Student: The target is a bacteriohemerythrin from Gammaproteobacteria: MSLMQWADDRYGTSVDLCDNQHKELFDRVNALNDAVINRDRSDIGNRLDNLVDFVLKHFETEERLMEERGYSGLDHHRQEHDLLVRTCTEIQDKFHAGEMDVEEATMTYIKNWLDHHIPVIDKLYGPTLSN

The starting design is an 88-residue minibinder: EDEEEDEERLEEILEMLEEQFEREFEEGFDSINDFIYAWAEFHEELESLFEEIRDENGGVPSEEVEYRLISRFFRFFFLAFLLYLKNR

Backbone model:
């Protein structure tokens, strides 16, 4: 069973570009989780890097759309993104330095963050960003 | 199915969980890793508690309400952690 399973009624934002990128994000989280289950530290590192790179790209896309459309919640939404980026890069840096492992608890944190951010925070921009 | 009783019970549970959170994390976190494991334990307790309540009350609260409550606790937990790091 995949760690993250897409459900339109739970995660859909009404913005196709964002929904598609969220599905790609789920794919990368699930790939990282598979590497964690297999305890393959090299594979974990590669998939962690891929996930963090995509998170940065995805947040930049969302913020650009919010700015272009004049979404009033942009500043608050950016703060949510900045907080996650700081956390993700700290995990990434410590992992590669040998100071931290990525394990089941780490994946629970990532899953819960996404389960908060997408259905609660991202959905707020739907009326403004959708046509 | 009395929604007032369900909401009152949920509020009591939330107060208990807030008290537990304050007791367990009064001194804060030394690292992101410590926070991650603390949240994993707290989240597991939340899921177990909601499953017990749902079994006793005919599926109330729904899984969707449970997700929203867990999401609120996670956000609050995460922001509190970041404030702790910033103030170190």
């Amino acid at each position: 069973m995949s760690l993250m399973q897409w459900a339109d009624d739970r995660y859909g934002t009404s913005v196709d570009l964002c929904d598609n990128q969220h599905k790609e994000l789920f794919d990368r989280v699930n790939a990282l989780n598979d590497a964690v289950i297999n305890r393959d530290r090299s594979d974990i590192g590669n998939r962690l890097d891929n996930l963090v790179d995509f998170v940065l790209k995805h947040f930049e896309t969302e913020e650009r759309l919010m700015e272009e459309r004049g979404y009033s919640g942009l500043d608050h939404h950016r703060q949510e993104h900045d907080l996650l980026v700081r956390t993700c890069t700290e995990i990434q840096d410590k992992f590669h330095a040998g100071e931290m492992d990525v394990e089941e608890a780490t994946m629970t944190y990532i899953k819960n963050w996404l389960d908060h951010h997408i259905p609660v925070i991202d959905k707020l921009y739907g009326p403004t960003l959708s046509n | 199915e009395d929604e007032e009783e369900d909401e009152e019970r949920l509020e009591e549970i939330l107060e208990m969980l807030e008290e537990q959170f304050e007791r367990e994390f009064e001194e804060g976190f030394d690292s992101i890793n410590d926070f991650i494991y603390a949240w994993a334990e707290f989240h597991e307790e939340l899921e177990s508690l909601f499953e017990e309540i749902r079994d006793e009350n005919g599926g109330v609260p729904s899984e969707e309400v449970e997700y929203r409550l867990i999401s609120r606790f996670f956000r609050f937990f995460f922001l509190a952690f970041l404030l702790y790091l910033k103030n170190r």

How does it sit?

Tutor: Its second and third helices lie against a mostly helical face of the target. Binder I32 and I36 share target I91, while binder F35, I36, W39, F74 and F78 surround target Y109. Binder H43 and S71 hydrogen-bond to target N112 and H116, respectively. All structures and binding effects here are computed rather than observed. Each design is compared with the reference, the best so far.

Student: Is the binder predicted to bind better with R75I?

Tutor: No, worse. In the reference, R75 on helix 3 forms a salt bridge with target E80 and rests against target H116. Greasy isoleucine may suit that polar spot poorly, but the variant has no reliable pose to confirm this.

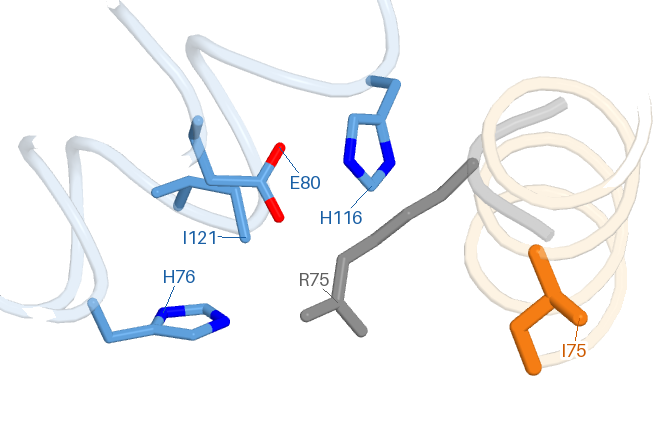
R75I overlaid on the reference pose near target E80 and H116, with the old side chain gray, the new one orange and target residues blue. These views use one predicted model apiece and draw its polar contacts as dashes; the text follows the consensus of the predictions, so the two can differ.

Student: Suppose I say I36E would impair recognition of the target. True?

Tutor: True, recognition is predicted to suffer. I36 on helix 2 nestles among target I91, A105, T106 and Y109. Burying a charge in that largely nonpolar patch is probably costly, though the variant's placement is uncertain.

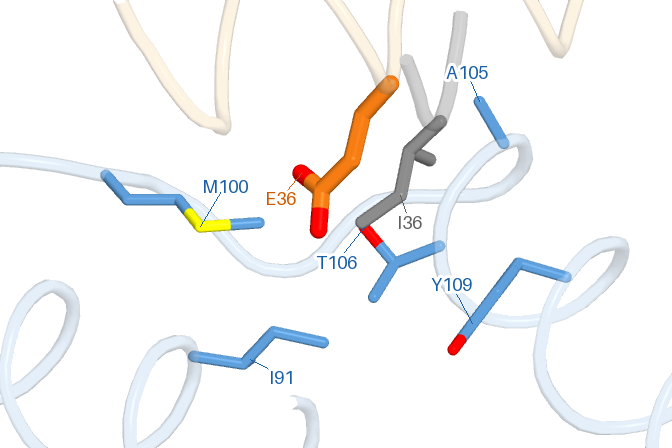
I36E overlaid on the reference pose among target I91, A105, T106 and Y109.

Student: Is S31L/I32L/R75K predicted to improve on the reference?

Tutor: No, a step backward, with no dependable pose. Binder S31 is a loop residue without lasting contact, while I32 meets target T87, E90, I91 and K94. Leucine changes that shape, and lysine keeps the charge of R75 with different geometry. No one edit can be blamed.

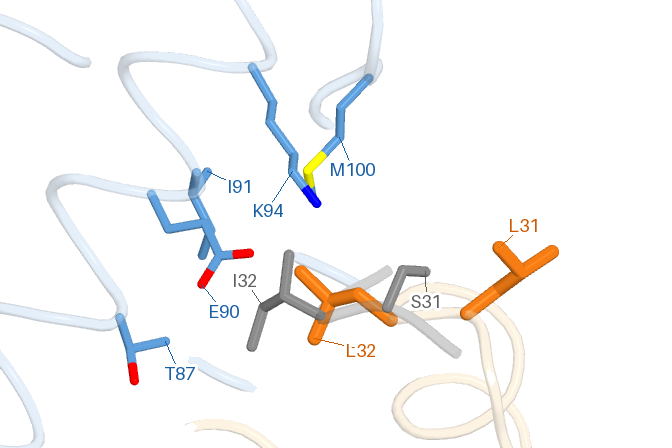
S31L/I32L overlaid on the reference pose near target T87, E90, I91 and K94.

Student: Does Y67W/S71H/R75Q raise, lower or preserve predicted binding?

Tutor: It roughly preserves it. These helix 3 positions give up hydrogen bonds to target R10 and H116 and the salt bridge to target E80. The pose shifts, and binder H43 leaves target N112. The contacts don't explain the tie, but those links appear dispensable here. The reference stays.

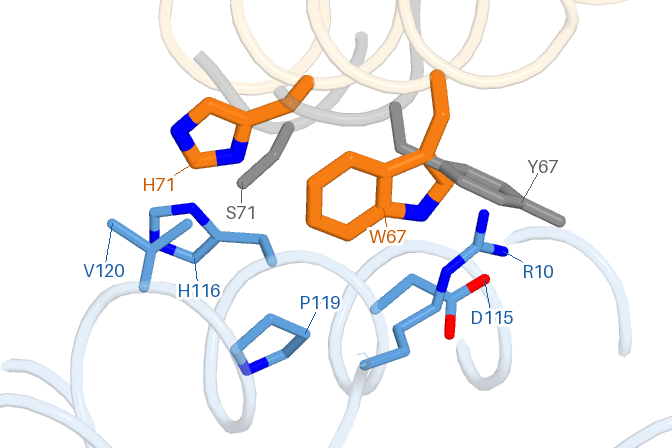
Y67W/S71H near target R10, H116 and V120.

Student: Should we expect better binding with F35H/E64A?

Tutor: No, worse. Binder F35 leans on target Y109, whereas binder E64 has no regular partner. A smaller, more polar ring may cover the tyrosine less well, but the edits come together and the pose is unresolved.

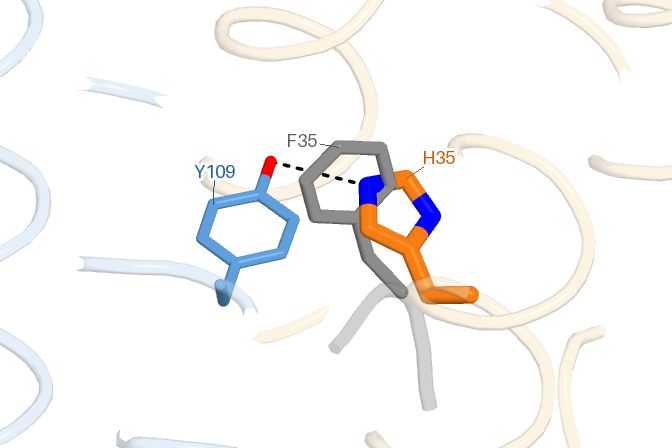
F35H beside target Y109.

Student: Y37I/S71D would impair recognition. True?

Tutor: True, according to the prediction. Binder Y37 hydrogen-bonds to target E103, which isoleucine's side chain cannot do. Aspartate replaces binder S71, the partner of target H116, with a charge near target D115. Either could hurt, and no trustworthy pose emerges.

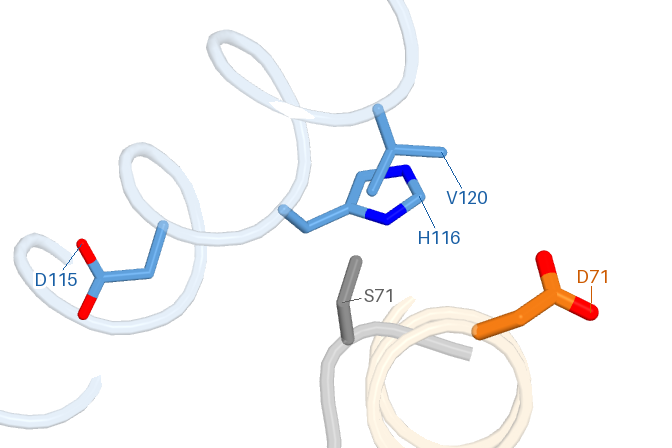
S71D overlaid on the reference pose near target D115, H116 and V120.

Student: Would E24R/H43Y be a predicted improvement?

Tutor: Yes, a large one, and it becomes the reference. Position 24 on helix 1 has no steady contact before or after. Binder Y43 lies against target N112 without histidine's hydrogen bond. The pose shifts: binder N33 bonds to the backbone of target D101, and binder Y67 and I70 reach target V120 and H116, while binder F35 leaves target Y109. The larger ring may favor this seating, although neither edit is isolated.

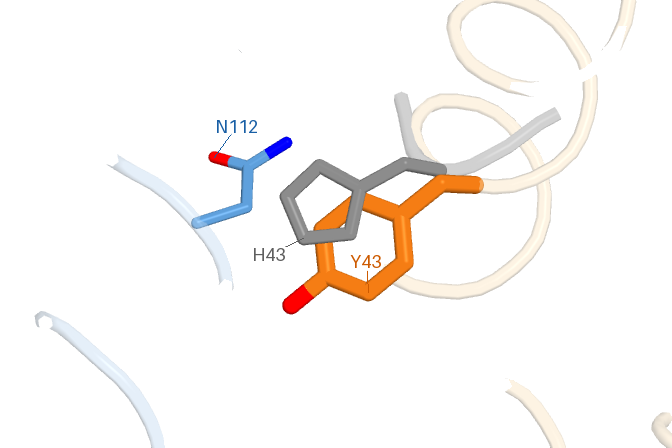
H43Y at target N112, with the old binder overlaid on the new pose.

Student: What does I70L/R75G/L82V do to predicted binding?

Tutor: It lowers it sharply. Binder L70 keeps target H116 and adds V120, but G75 loses target E80 and L83, and V82 loses target E90. The pose moves, breaking the hydrogen bonds from binder N33 and S71. Trimming two side chains plausibly removes support, and glycine may loosen helix 3.

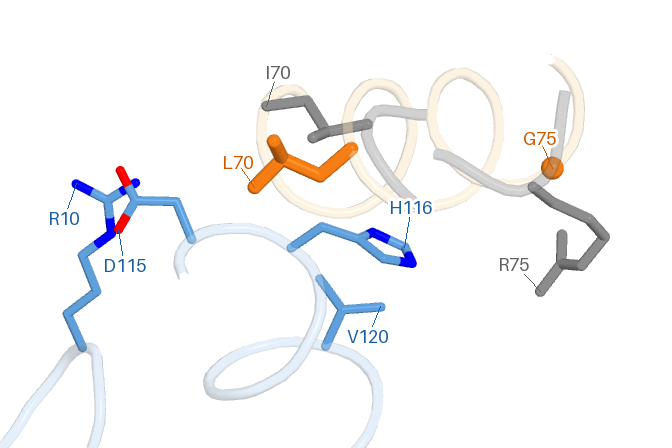
I70L/R75G with target D115, H116 and V120, the old binder overlaid on the new pose.

Student: Does the modelled binder bind better with Y67G?

Tutor: Yes, better, and the edit is kept. Binder Y67 lies against target H116, V120 and I121, whereas glycine only grazes the first two. Elsewhere, binder N33 gains target E103 and binder F77 gains target T87, though binder R88 nears the like-charged target K94. Perhaps removing the ring lets the rest settle.

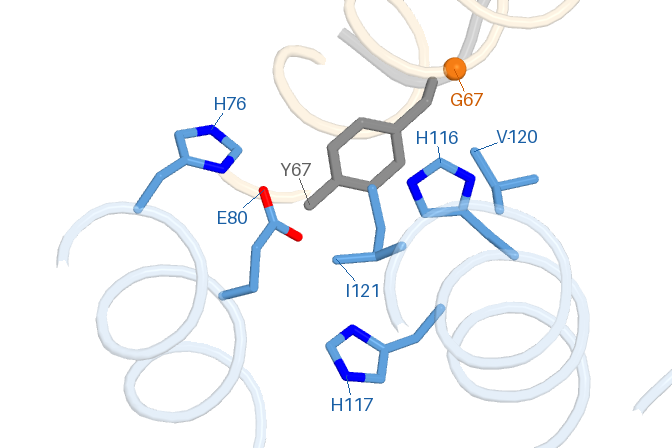
Y67G near target H116, V120 and I121.

Student: My claim is that Y37K/I70Y would impair recognition. True?

Tutor: True, and the predicted loss is large. Binder position 37 only brushes the target with either residue, and Y70 meets target H116 just as isoleucine does. The newly gained contacts with target E103 and T87 vanish. Extra bulk at 70 might disturb the seating, but the contacts explain little of so large a drop.

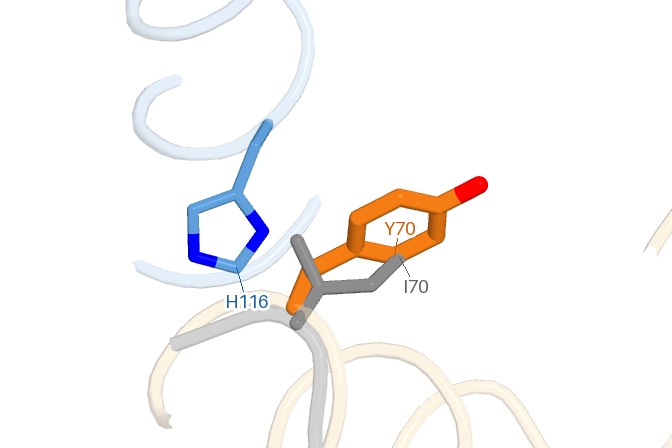
I70Y beside target H116.

Student: Does I36L/F78Y/L82F come out ahead of the reference?

Tutor: Yes, it is a predicted improvement, and all three edits carry forward. Binder L36 trades firm contact with target A105 for light touches around it, and Y78 keeps target L83 and R86. F82 covers target R86, T87 and E90, where leucine hardly reaches. Binder Y37 also bonds to target E103 again. A broad ring can rest on the carbon portions of polar side chains, which may help, though the credit cannot be divided.

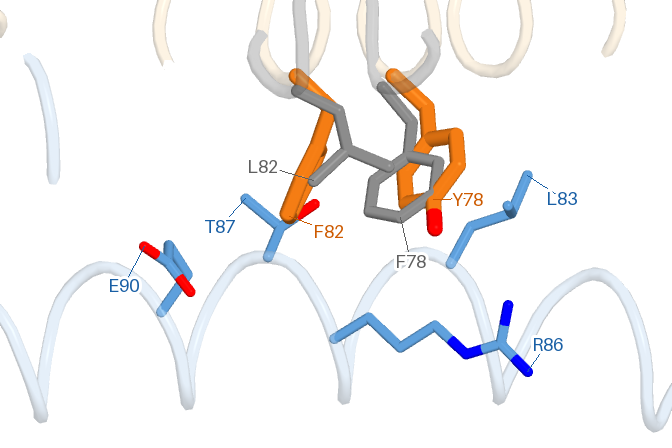
F78Y/L82F against target L83, R86, T87 and E90.

Student: Does A40Y/Y43H/F74L raise, lower or preserve computed binding?

Tutor: It lowers it greatly. Binder Y40 gains a hydrogen bond to target E104, and H43 one to target N112. However, F74 spans target Y109, N112, W113 and H116, and leucine keeps only H116. The pose shifts, and binder N33 and S71 lose their hydrogen bonds. The new bonds seemingly cannot offset these losses.

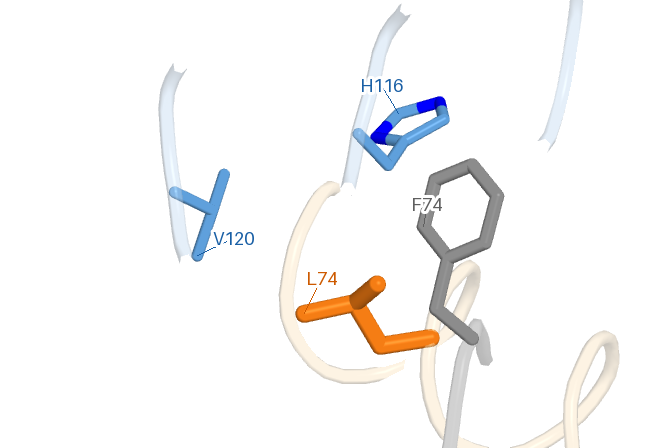
F74L near target H116 and V120, with the old binder overlaid on the new pose.

Student: Is binding expected to be better with F74E/F77A?

Tutor: No, worse. Binder E74 hydrogen-bonds to target H76 and H116 in a shifted pose, but abandons the aromatic patch and sits near the negative target E80. A77 loses phenylalanine's hold on target T87 and Y109. Lost packing and charge repulsion are both plausible causes.

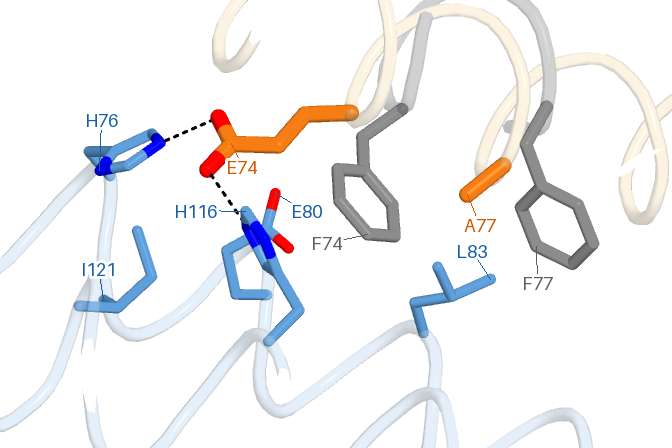
F74E/F77A near target H76, E80, L83 and H116, with the old binder overlaid on the new pose.

Student: True or not: I32Q/A40G would impair recognition?

Tutor: True, the prediction is weaker recognition. Binder Q32 keeps target M100 but loses K94, and G40 gives up a faint touch on target T108. Binder Y37 also lets go of target E103. Poorer nonpolar packing or a more flexible helix 2 could be responsible.

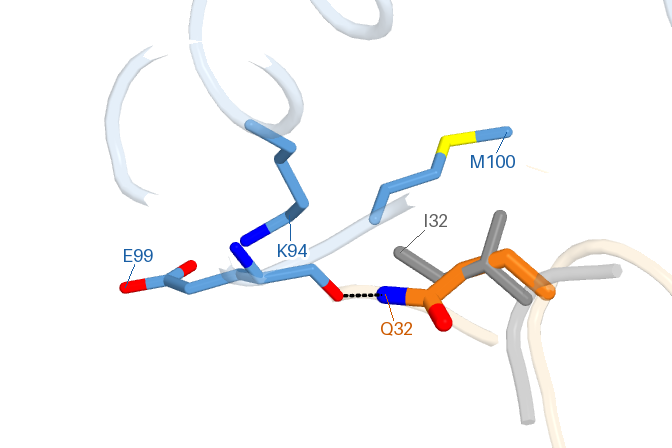
I32Q near target K94 and M100.

Student: Is L36Y/Y78W/F82Y predicted to beat the reference?

Tutor: No, it is a big step backward. Binder Y36 presses on target A105, W78 swaps target R86 for Y109, W113 and H116, and Y82 loses target T87 and E90. In the shifted pose, binder I32 leaves target K94 and M100, and binder N33 leaves target D101. Together, the larger side chains may push the binder out of register.

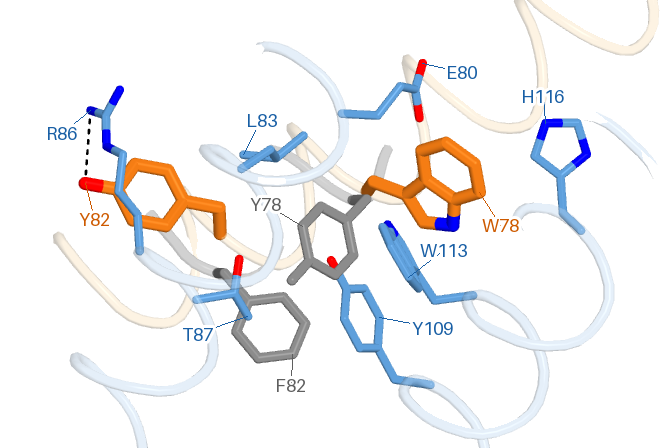
Y78W/F82Y near target L83, R86, Y109 and W113, with the old binder overlaid on the new pose.

Student: Which way does Y43H/L85R move predicted binding?

Tutor: Steeply down. Binder H43 still touches target N112, and R85 adds a salt bridge to leucine's contact with target E90, so the contacts don't explain it. Both designs that restore histidine at 43 fare badly, which hints that tyrosine matters, but each carries other edits.

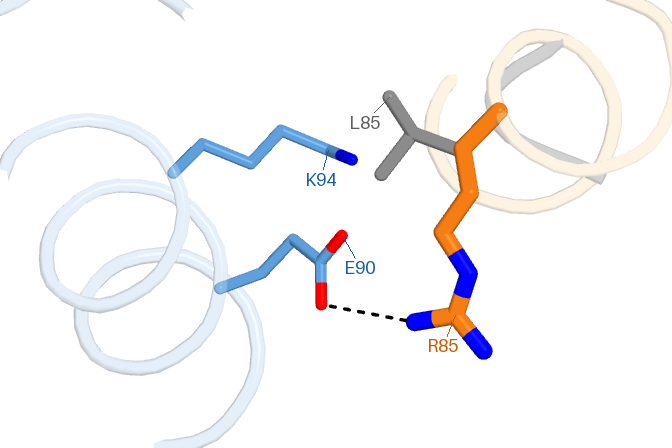
L85R beside target E90 and K94.

Student: Does I70V give better predicted binding?

Tutor: No, about the same. Valine rests on target H116 as isoleucine does, so the extra carbon apparently adds little. The reference keeps I70.

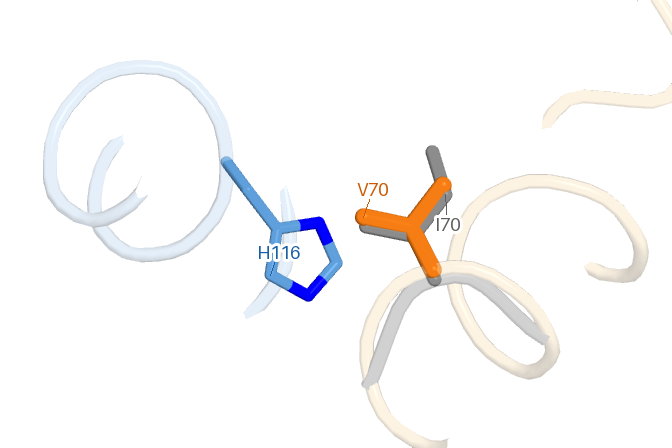
I70V beside target H116.

Student: Which design is best overall?

Tutor: The one carrying E24R/I36L/H43Y/Y67G/F78Y/L82F, predicted to bind far better than the start, with a confidently modelled interface: EDEEEDEERLEEILEMLEEQFERRFEEGFDSINDFLYAWAEFYEELESLFEEIRDENGGVPSEEVEGRLISRFFRFFYLAFFLYLKNR

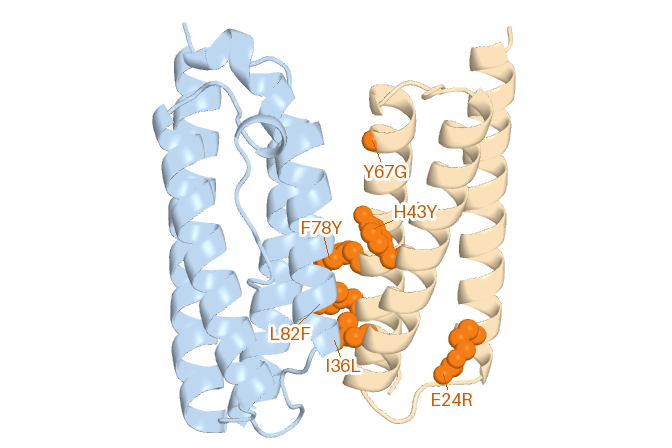
The final complex, with the target pale blue, the binder pale orange and side chains that differ from the start as orange spheres.

Student: So what does this target want from a binder?

Tutor: The predictions favor an aromatic face on helix 3. Binder F74 covers target Y109, N112, W113 and H116, while binder F77, Y78, F81 and F82 spread over the neighboring surface, including target L83, R86, T87, E90 and I91. Binder L85 adds contact with target E90. Near target H116, they favor isoleucine or valine at binder 70, a hydrogen-bonding S71 and glycine over tyrosine at 67.

On helix 2, they favor aliphatic residues at 32 and 36, tyrosine against target N112 at 43, and N33 and Y37 bonding to the target loop at D101 and E103. Many of these preferences rest on combined edits and remain tentative.

They disfavor a negative charge at binder 36, isoleucine at 75, stripping the rings from 74 and 77, and enlarging 36, 78 and 82 together. An added hydrogen bond or salt bridge is no guarantee of better predicted binding.